The target is a DUF952 domain-containing protein from Actinomycetota. Its binding site spans helices, strands and loops, and combines aromatic and small nonpolar side chains with several acidic ones.

Target sequence: MTSSPAPLLHICDQAEVERFKQSKQSKHSKQGYTAADQDAVGFMHLSTPDLVLIPANNYYLGRSDLVLLVIEQGLLNSELRWELGVPAEDELLFPHLYGPLNADAVTQVISFPCDEDGRFFLPEQLVGFCS

Starting sequence of the 66-residue minibinder: PSVEELSPEMQEILAEVLEEFRELRGGGMERHDADTLLYRKVEAQISPEQRPELNLAFRVLREIVQ

Predicted starting complex, target first:
Amino acid sequence: MTSSPAPLLHICDQAEVERFKQSKQSKHSKQGYTAADQDAVGFMHLSTPDLVLIPANNYYLGRSDLVLLVIEQGLLNSELRWELGVPAEDELLFPHLYGPLNADAVTQVISFPCDEDGRFFLPEQLVGFCS
Amino acid sequence: PSVEELSPEMQEILAEVLEEFRELRGGGMERHDADTLLYRKVEAQISPEQRPELNLAFRVLREIVQ
Repeated sequence: MTSSPAPLLHICDQAEVERFKQSKQSKHSKQGYTAADQDAVGFMHLSTPDLVLIPANNYYLGRSDLVLLVIEQGLLNSELRWELGVPAEDELLFPHLYGPLNADAVTQVISFPCDEDGRFFLPEQLVGFCS
Repeated sequence: PSVEELSPEMQEILAEVLEEFRELRGGGMERHDADTLLYRKVEAQISPEQRPELNLAFRVLREIVQ
């Protein structure tokens, strides 16, 4: 018996979701979606169910406007590199996408809530993928 | 972690980074992207032996800008 590989995740806000939806509707959808600051940084931040709470709680505390783009790694068109996070914490490698995110790699968009203290917890849909 | 735990050189680097971070945030860049951009910029300018102290400096940055 084989299990499905864990998905990749992208944390984004409602404005980014709307831009992603527009890229999905475009006749240029083969080129994919690039986040607003991706050109400056050089890649899109991705994560996994095991890792996503680290950037969420380090950089997004208290945000109530976030969702997760759920991504099937095998459908990505752009180069994926596993690199140390910033700062390099616990020698953990994070997936960084060097290029646009093709729309057909995104299989779900799910809510990413935080608790009353503003801290994030893993959505129930993703709990089965954690080690 | 505190600023005083950093070498004088890294304290100067952190001060410059903090100024740039606040400018990027003021211009609308998301916090995660601003951290990443500035970390990569400094990482490219230092030796590998300095990387552990750079990591500590960016943890200090995170505490300051919370």

All structures and binding effects described here are computed, not measured. At the start, the binder's second helix lies against target Val41, Phe43, His45, Tyr59 and Val86. The preceding loop approaches target Asp13, Asp37 and Arg63, and the third helix meets the target loop around Pro87. Each variant is made from the best design so far, called the baseline, and compared with it.

## Variant 1: R40Y

Binder Arg40, in the second helix, rests against target Phe43 and hydrogen-bonds to Tyr98. R40Y is predicted to render the binder less sticky toward the target and is not kept. Tyrosine contacts target Phe43 and Val86, but the hydrogen bond disappears and nearby packing loosens. A ring probably cannot replace arginine's long reach and polar tip.

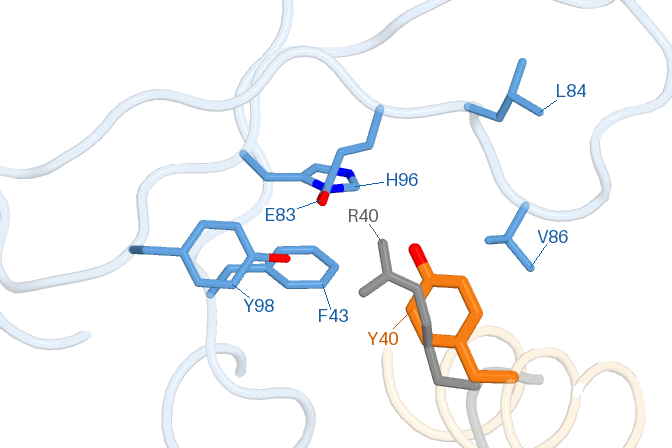
R40Y, with the old side chain in gray, the new one in orange, and target residues including Phe43, Val86 and Tyr98 in blue. Here and below, any dashes link polar atoms that lie close in one sampled model; the description keeps to bonds found in a majority of the models.

## Variant 2: R59M

Binder Arg59, in the third helix, only grazes the target loop from Pro87 to Asp90. For R59M, the predicted strength of binding stays about the same, and the baseline stands. Methionine is similarly peripheral, although binder Asn55 gains a hydrogen bond to the backbone of target Ala88. Neither side chain at position 59 seems to contribute much.

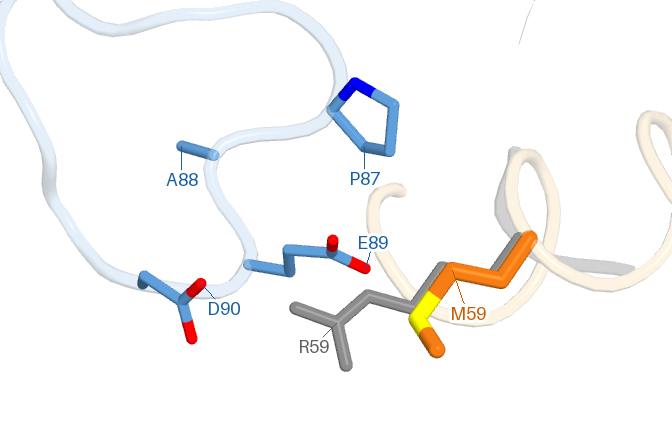
R59M beside target Pro87, Ala88, Glu89 and Asp90.

## Variant 3: H32T

Binder His32, in the second helix, sits among target His45, Tyr59 and Tyr60 and hydrogen-bonds to His45. H32T weakens the modelled interaction and is dropped. Threonine cannot be placed reliably, so its contacts are unknown. A small, branched side chain is probably a poor substitute for a ring in this aromatic cluster.

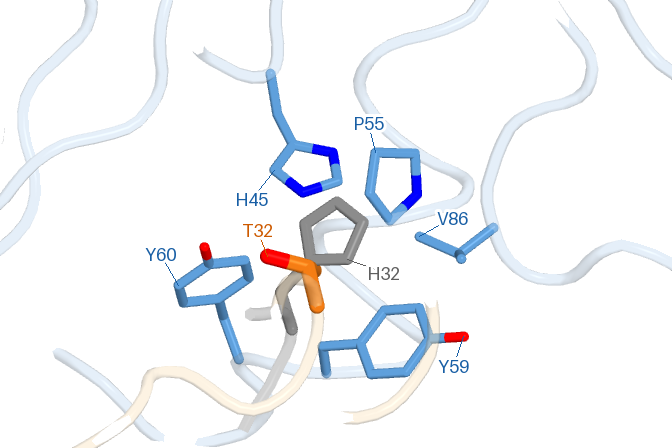
H32T with target His45, Tyr59 and Tyr60.

## Variant 4: Y39E

Binder Tyr39, in the second helix, lies on target Val86 and Pro87. Per the model, binding after Y39E moves neither clearly up nor down, and tyrosine stays. Glutamate preserves those contacts and hydrogen-bonds to the backbone of target Ala88, while binder Arg59 gains a salt bridge to target Glu89. Binder His32 and Thr36 lose their hydrogen bonds to target His45, so gains and losses may cancel.

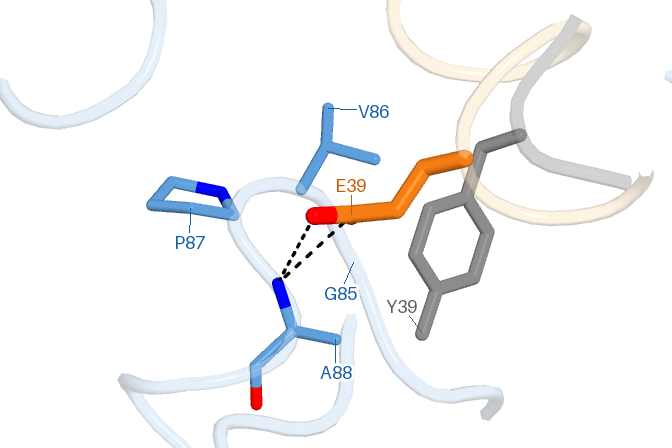
Y39E against target Val86, Pro87 and Ala88.

## Variant 5: E30L

Glu30, in the binder's loop, forms a salt bridge with target Arg63 but lies near the like charge of target Asp13. In the prediction, E30L looks like a worse binder than the baseline and is set aside. Leucine merely brushes target Asp37 and Tyr60. Losing the salt bridge with nothing in its place apparently costs more than relieving the repulsion returns.

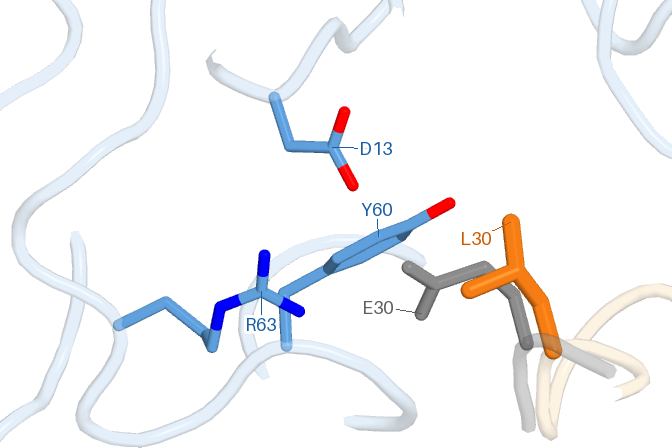
E30L near target Asp13, Tyr60 and Arg63.

## Variant 6: Y39K

Y39K puts lysine in place of the binder tyrosine that covers target Val86 and Pro87. The mutation is expected to make the binder less sticky and is not adopted. Lysine retains only the Val86 contact, and binder Glu30 loses its salt bridge to target Arg63. Since glutamate is tolerated here, the likely problem is reduced coverage of the target loop, or the positive charge, more than the missing ring.

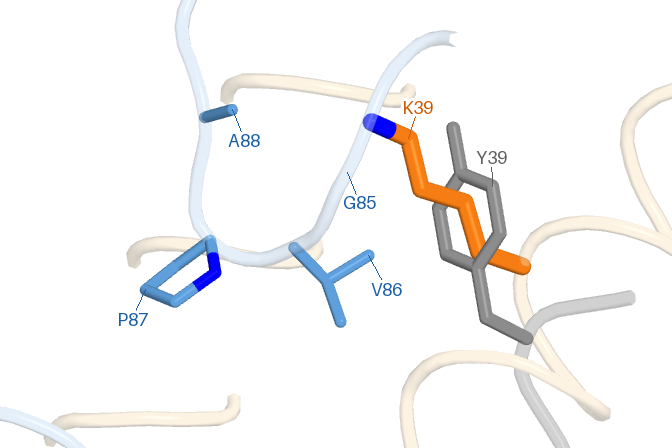
Y39K alongside target Val86, Pro87 and Ala88.

## Variant 7: E30Y

E30Y replaces the binder glutamate near target Asp13 and Arg63 with a neutral, polar aromatic residue. Computed binding strength persists at about its previous level, so the baseline is unchanged. Tyrosine leans on target Asp13 and hydrogen-bonds to it, and binder Arg59 gains a hydrogen bond to the backbone of target Ala88. Together with E30L, this suggests that position 30 benefits from a polar contact, with either partner serving.

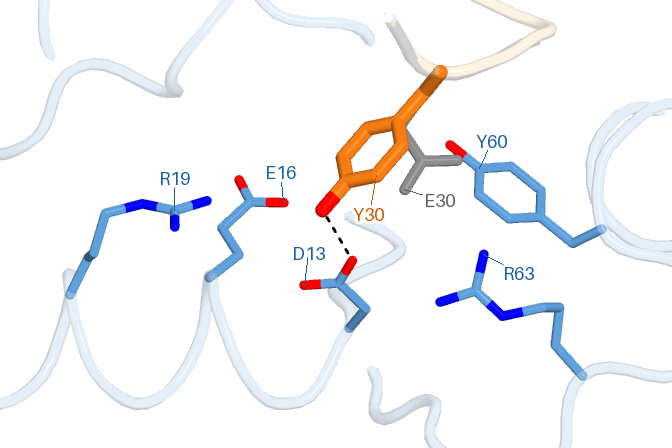
E30Y with target Asp13, Glu16 and Arg63.

## Variant 8: L37E

Binder Leu37, in the second helix, makes only glancing contact with target Ala40. L37E greatly weakens the predicted interaction and is discarded. No dependable pose emerges, and leucine's slight contact does not explain so large a loss. Possibly an added carboxylate is unwelcome beside a nonpolar patch on an acidic surface, or leucine supports the binder's own fold.

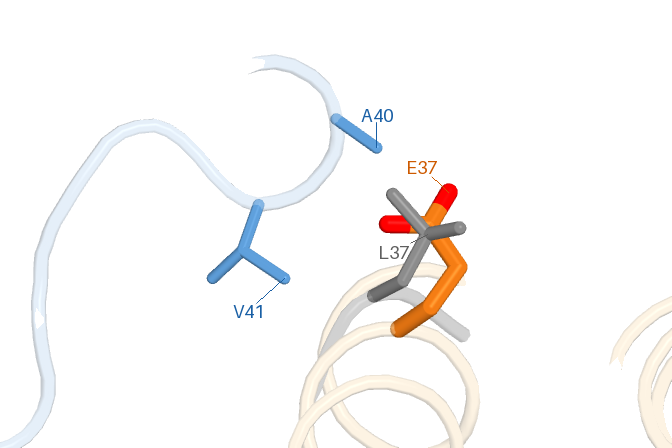
L37E, laid onto the earlier design's pose, near target Ala40 and Val41.

## Variant 9: M29R

Met29, in the binder's loop, rests against target Asp37. Per the model, binding after M29R moves upward, and this variant becomes the baseline. Arginine forms salt bridges with target Glu16 and Asp39, and its backbone hydrogen-bonds to target Tyr60.

The pose also shifts. Binder Gly28 gains a backbone hydrogen bond with target Tyr59, and binder Leu37 settles onto target Ala40 and Val41. Binder Glu30 loses its salt bridge, and binder His32 its hydrogen bond to target His45. Both charge complementarity and the new seating may contribute to the gain.

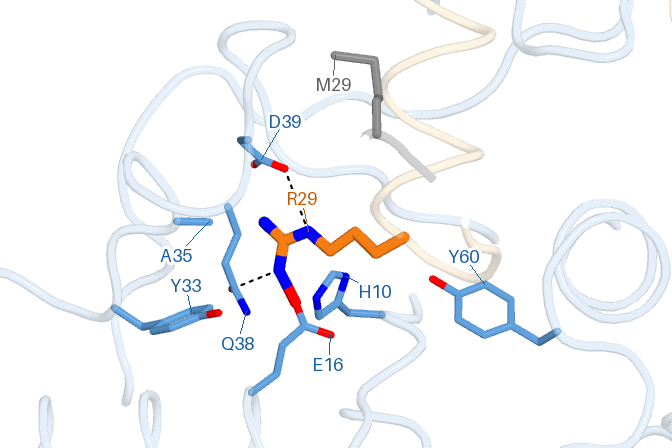
M29R, with the old binder laid onto the new pose, among target Glu16, Asp39 and Tyr60.

## Variant 10: D35S

Binder Asp35, in the second helix, touches target Tyr59 and hydrogen-bonds to it. As modelled, D35S looks like a worse binder than the baseline, so aspartate stays. Serine keeps both interactions, but binder Gly28 and Arg31 lose their contacts with that tyrosine, while new contacts form elsewhere. The balance is hard to read, though a carboxylate may be the stronger hydrogen-bond acceptor.

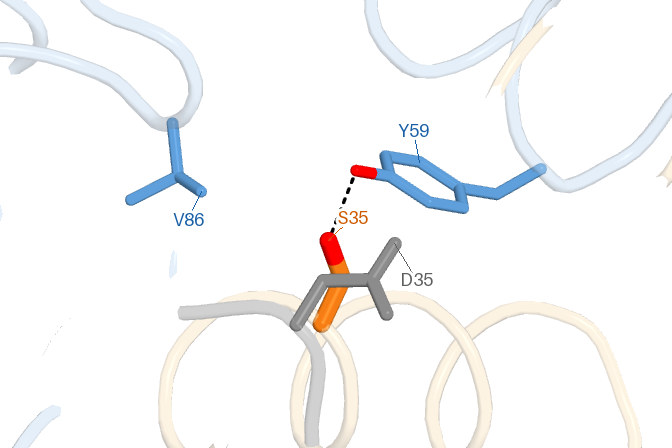
D35S with target Tyr59 and Val86.

## Variant 11: L37W

In the current baseline, binder Leu37 lies against target Ala40 and Val41. L37W renders the binder less sticky in the prediction and is not retained. Despite its size, tryptophan only skims those residues, and the binder loop loses its backbone hydrogen bonds to target Tyr59 and Tyr60. The bulky ring probably disturbs how the helix sits.

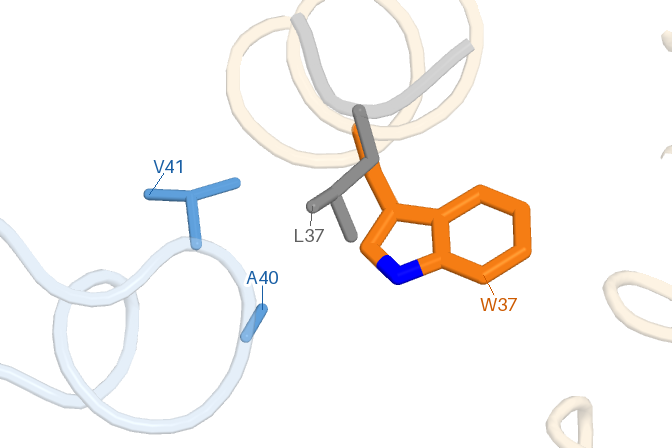
L37W beside target Ala40 and Val41.

## Variant 12: D33L

Binder Asp33, early in the second helix, hydrogen-bonds to target His45, touches Val41 and lies near the like charge of Asp39. For D33L, predicted binding strength shrinks sharply, and the baseline holds. Leucine contacts target Ala36, Asp37, Ala40 and Val41 but cannot hydrogen-bond to His45. Farther away, binder Arg51 loses a salt bridge to target Glu91. Broader packing seems unable to compensate for the carboxylate.

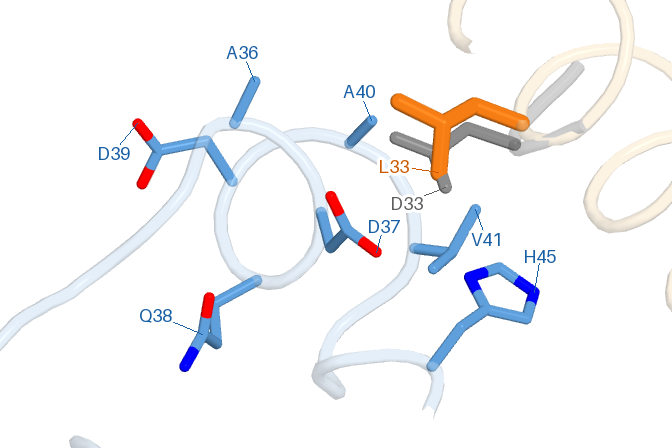
D33L among target Ala36, Asp37, Ala40, Val41 and His45.

## Variant 13: D33F

D33F places an aromatic ring where binder Asp33 meets target Val41 and His45. The mutation weakens the computed interaction and is not carried forward. Phenylalanine lies against target Val41, Phe43 and His45 without the hydrogen bond. Contact between rings may recover part of the loss, which would explain a milder penalty than with leucine.

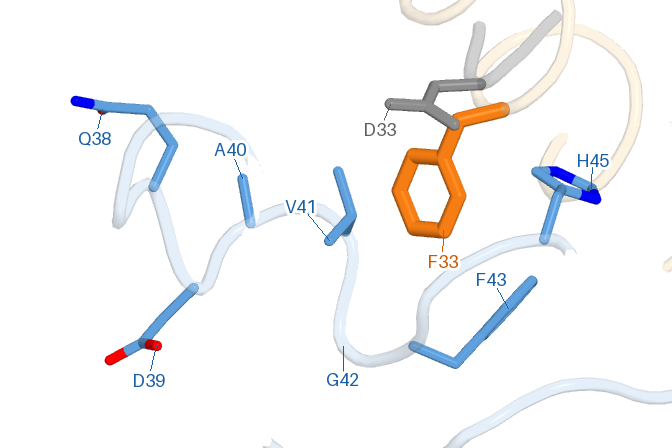
D33F with target Val41, Phe43 and His45.

## Variant 14: D33Y

D33Y exchanges the same binder aspartate, the partner of target His45, for a ring bearing a hydroxyl. Modelled binding moves downward relative to the baseline, which remains in place. Tyrosine touches target Asp37, Gln38, Val41 and His45 and hydrogen-bonds to the His45 backbone, but binder Arg40, Arg51 and Asn55 lose polar contacts. A hydrogen bond from a long, neutral side chain apparently does not reproduce what aspartate provides.

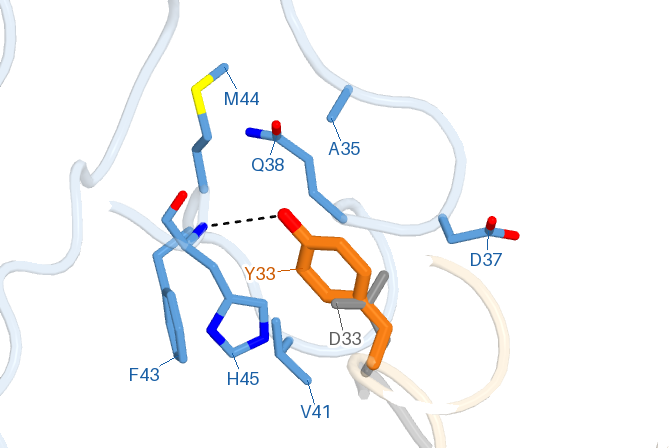
D33Y near target Asp37, Gln38, Val41 and His45.

## Variant 15: R29Y

Arg29, in the binder's loop, pairs with target Glu16 and Asp39 and hydrogen-bonds through its backbone to target Tyr60. In the prediction, R29Y looks like a better binder than the baseline and takes its place. Tyrosine gives up those interactions and rests on target Ala40. Binder Glu30 regains its salt bridge to target Arg63, along with its proximity to Asp13, and binder His32 again contacts target Tyr60.

Tyrosine's own modest contact does not explain the gain. It may instead allow a loop arrangement that suits its neighbors.

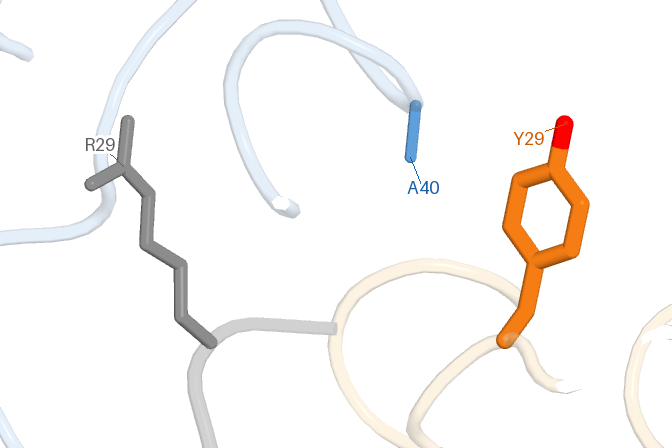
R29Y, with the old binder laid onto the new pose, beside target Ala40.

## Variant 16: D33V

With Tyr29 in the binder, its Asp33 touches target Ala40 and the like-charged Asp37, and still hydrogen-bonds to target His45. D33V is predicted to render the binder far less sticky and is rejected. The resulting pose is too uncertain to interpret. Valine lacks the carboxylate and is generally a poor helix former, and either could matter.

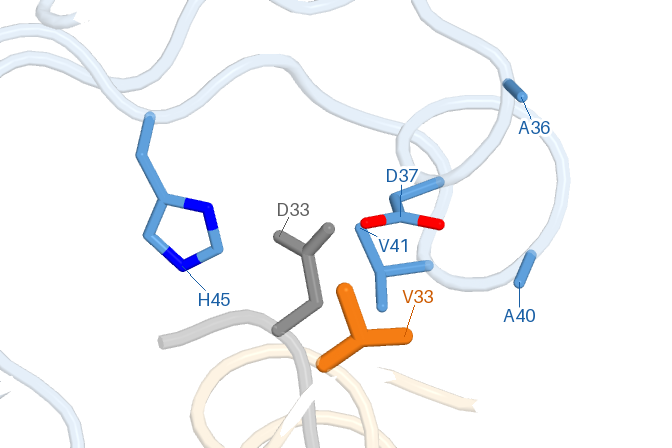
D33V with target Asp37, Ala40 and His45.

## Variant 17: D33N

D33N converts binder Asp33, which bonds to target His45 and adjoins target Asp37, into a neutral amide of similar shape. The expected strength of binding shrinks greatly, and aspartate is retained. Asparagine hydrogen-bonds to both target residues, but binder His32 loses contact with target Tyr60, and binder Asp35 loses its hydrogen bond to target Tyr59.

Shape and hydrogen bonding therefore seem insufficient. Every substitution tried here removes the negative charge, which may strengthen the bond to target His45 or stabilize the first turn of the binder's helix.

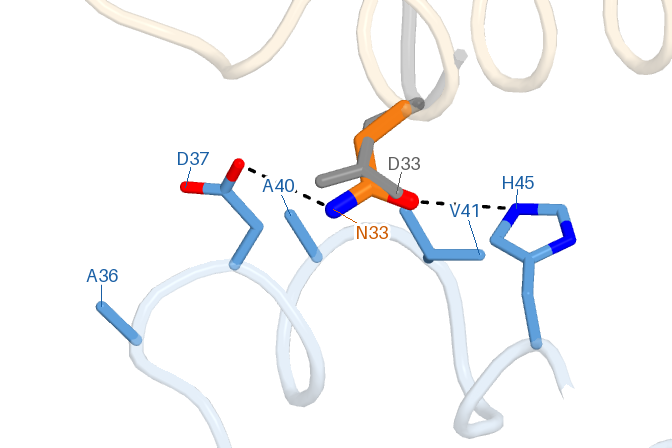
D33N among target Asp37, Val41 and His45.

## The best design and what the target favors

The best design is variant 15, which differs from the start only by M29Y, reached by way of arginine. It is predicted to bind far better than the starting design, and its interface is modelled with confidence.

Final sequence: PSVEELSPEMQEILAEVLEEFRELRGGGYERHDADTLLYRKVEAQISPEQRPELNLAFRVLREIVQ

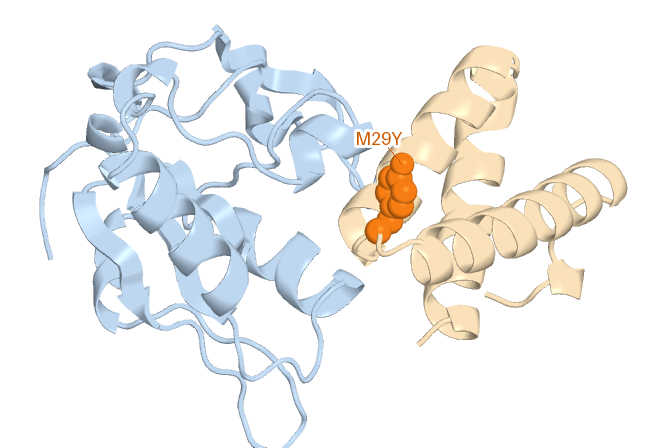
The final complex, with the target in pale blue, the binder in pale orange and the changed side chain, binder Tyr29, as orange spheres.

The predictions favor an interface carried by the binder's second helix. They favor a histidine ring at 32 among target His45, Tyr59 and Tyr60, aspartate at 33 facing target His45, aspartate at 35 facing target Tyr59, and arginine at 40 reaching past target Phe43 to Glu83 and Tyr98. Binder Arg31, Thr36, Asn55 and Arg62 also make contacts, but their preferences are untested.

In the binder's loop, position 29 does best with tyrosine, followed by arginine and then methionine, and position 30 favors a side chain that makes a polar contact. Binder position 37 prefers a medium-sized nonpolar leucine, 39 accepts tyrosine or glutamate, and 59 accepts arginine or methionine.

The predictions disfavor threonine at binder position 32, serine at 35, tyrosine at 40, leucine at 30, lysine at 39, and an acid or a bulky ring at 37. Most consistently, they disfavor replacing binder Asp33, even though it sits near a like charge and several substitutes touch more of the target.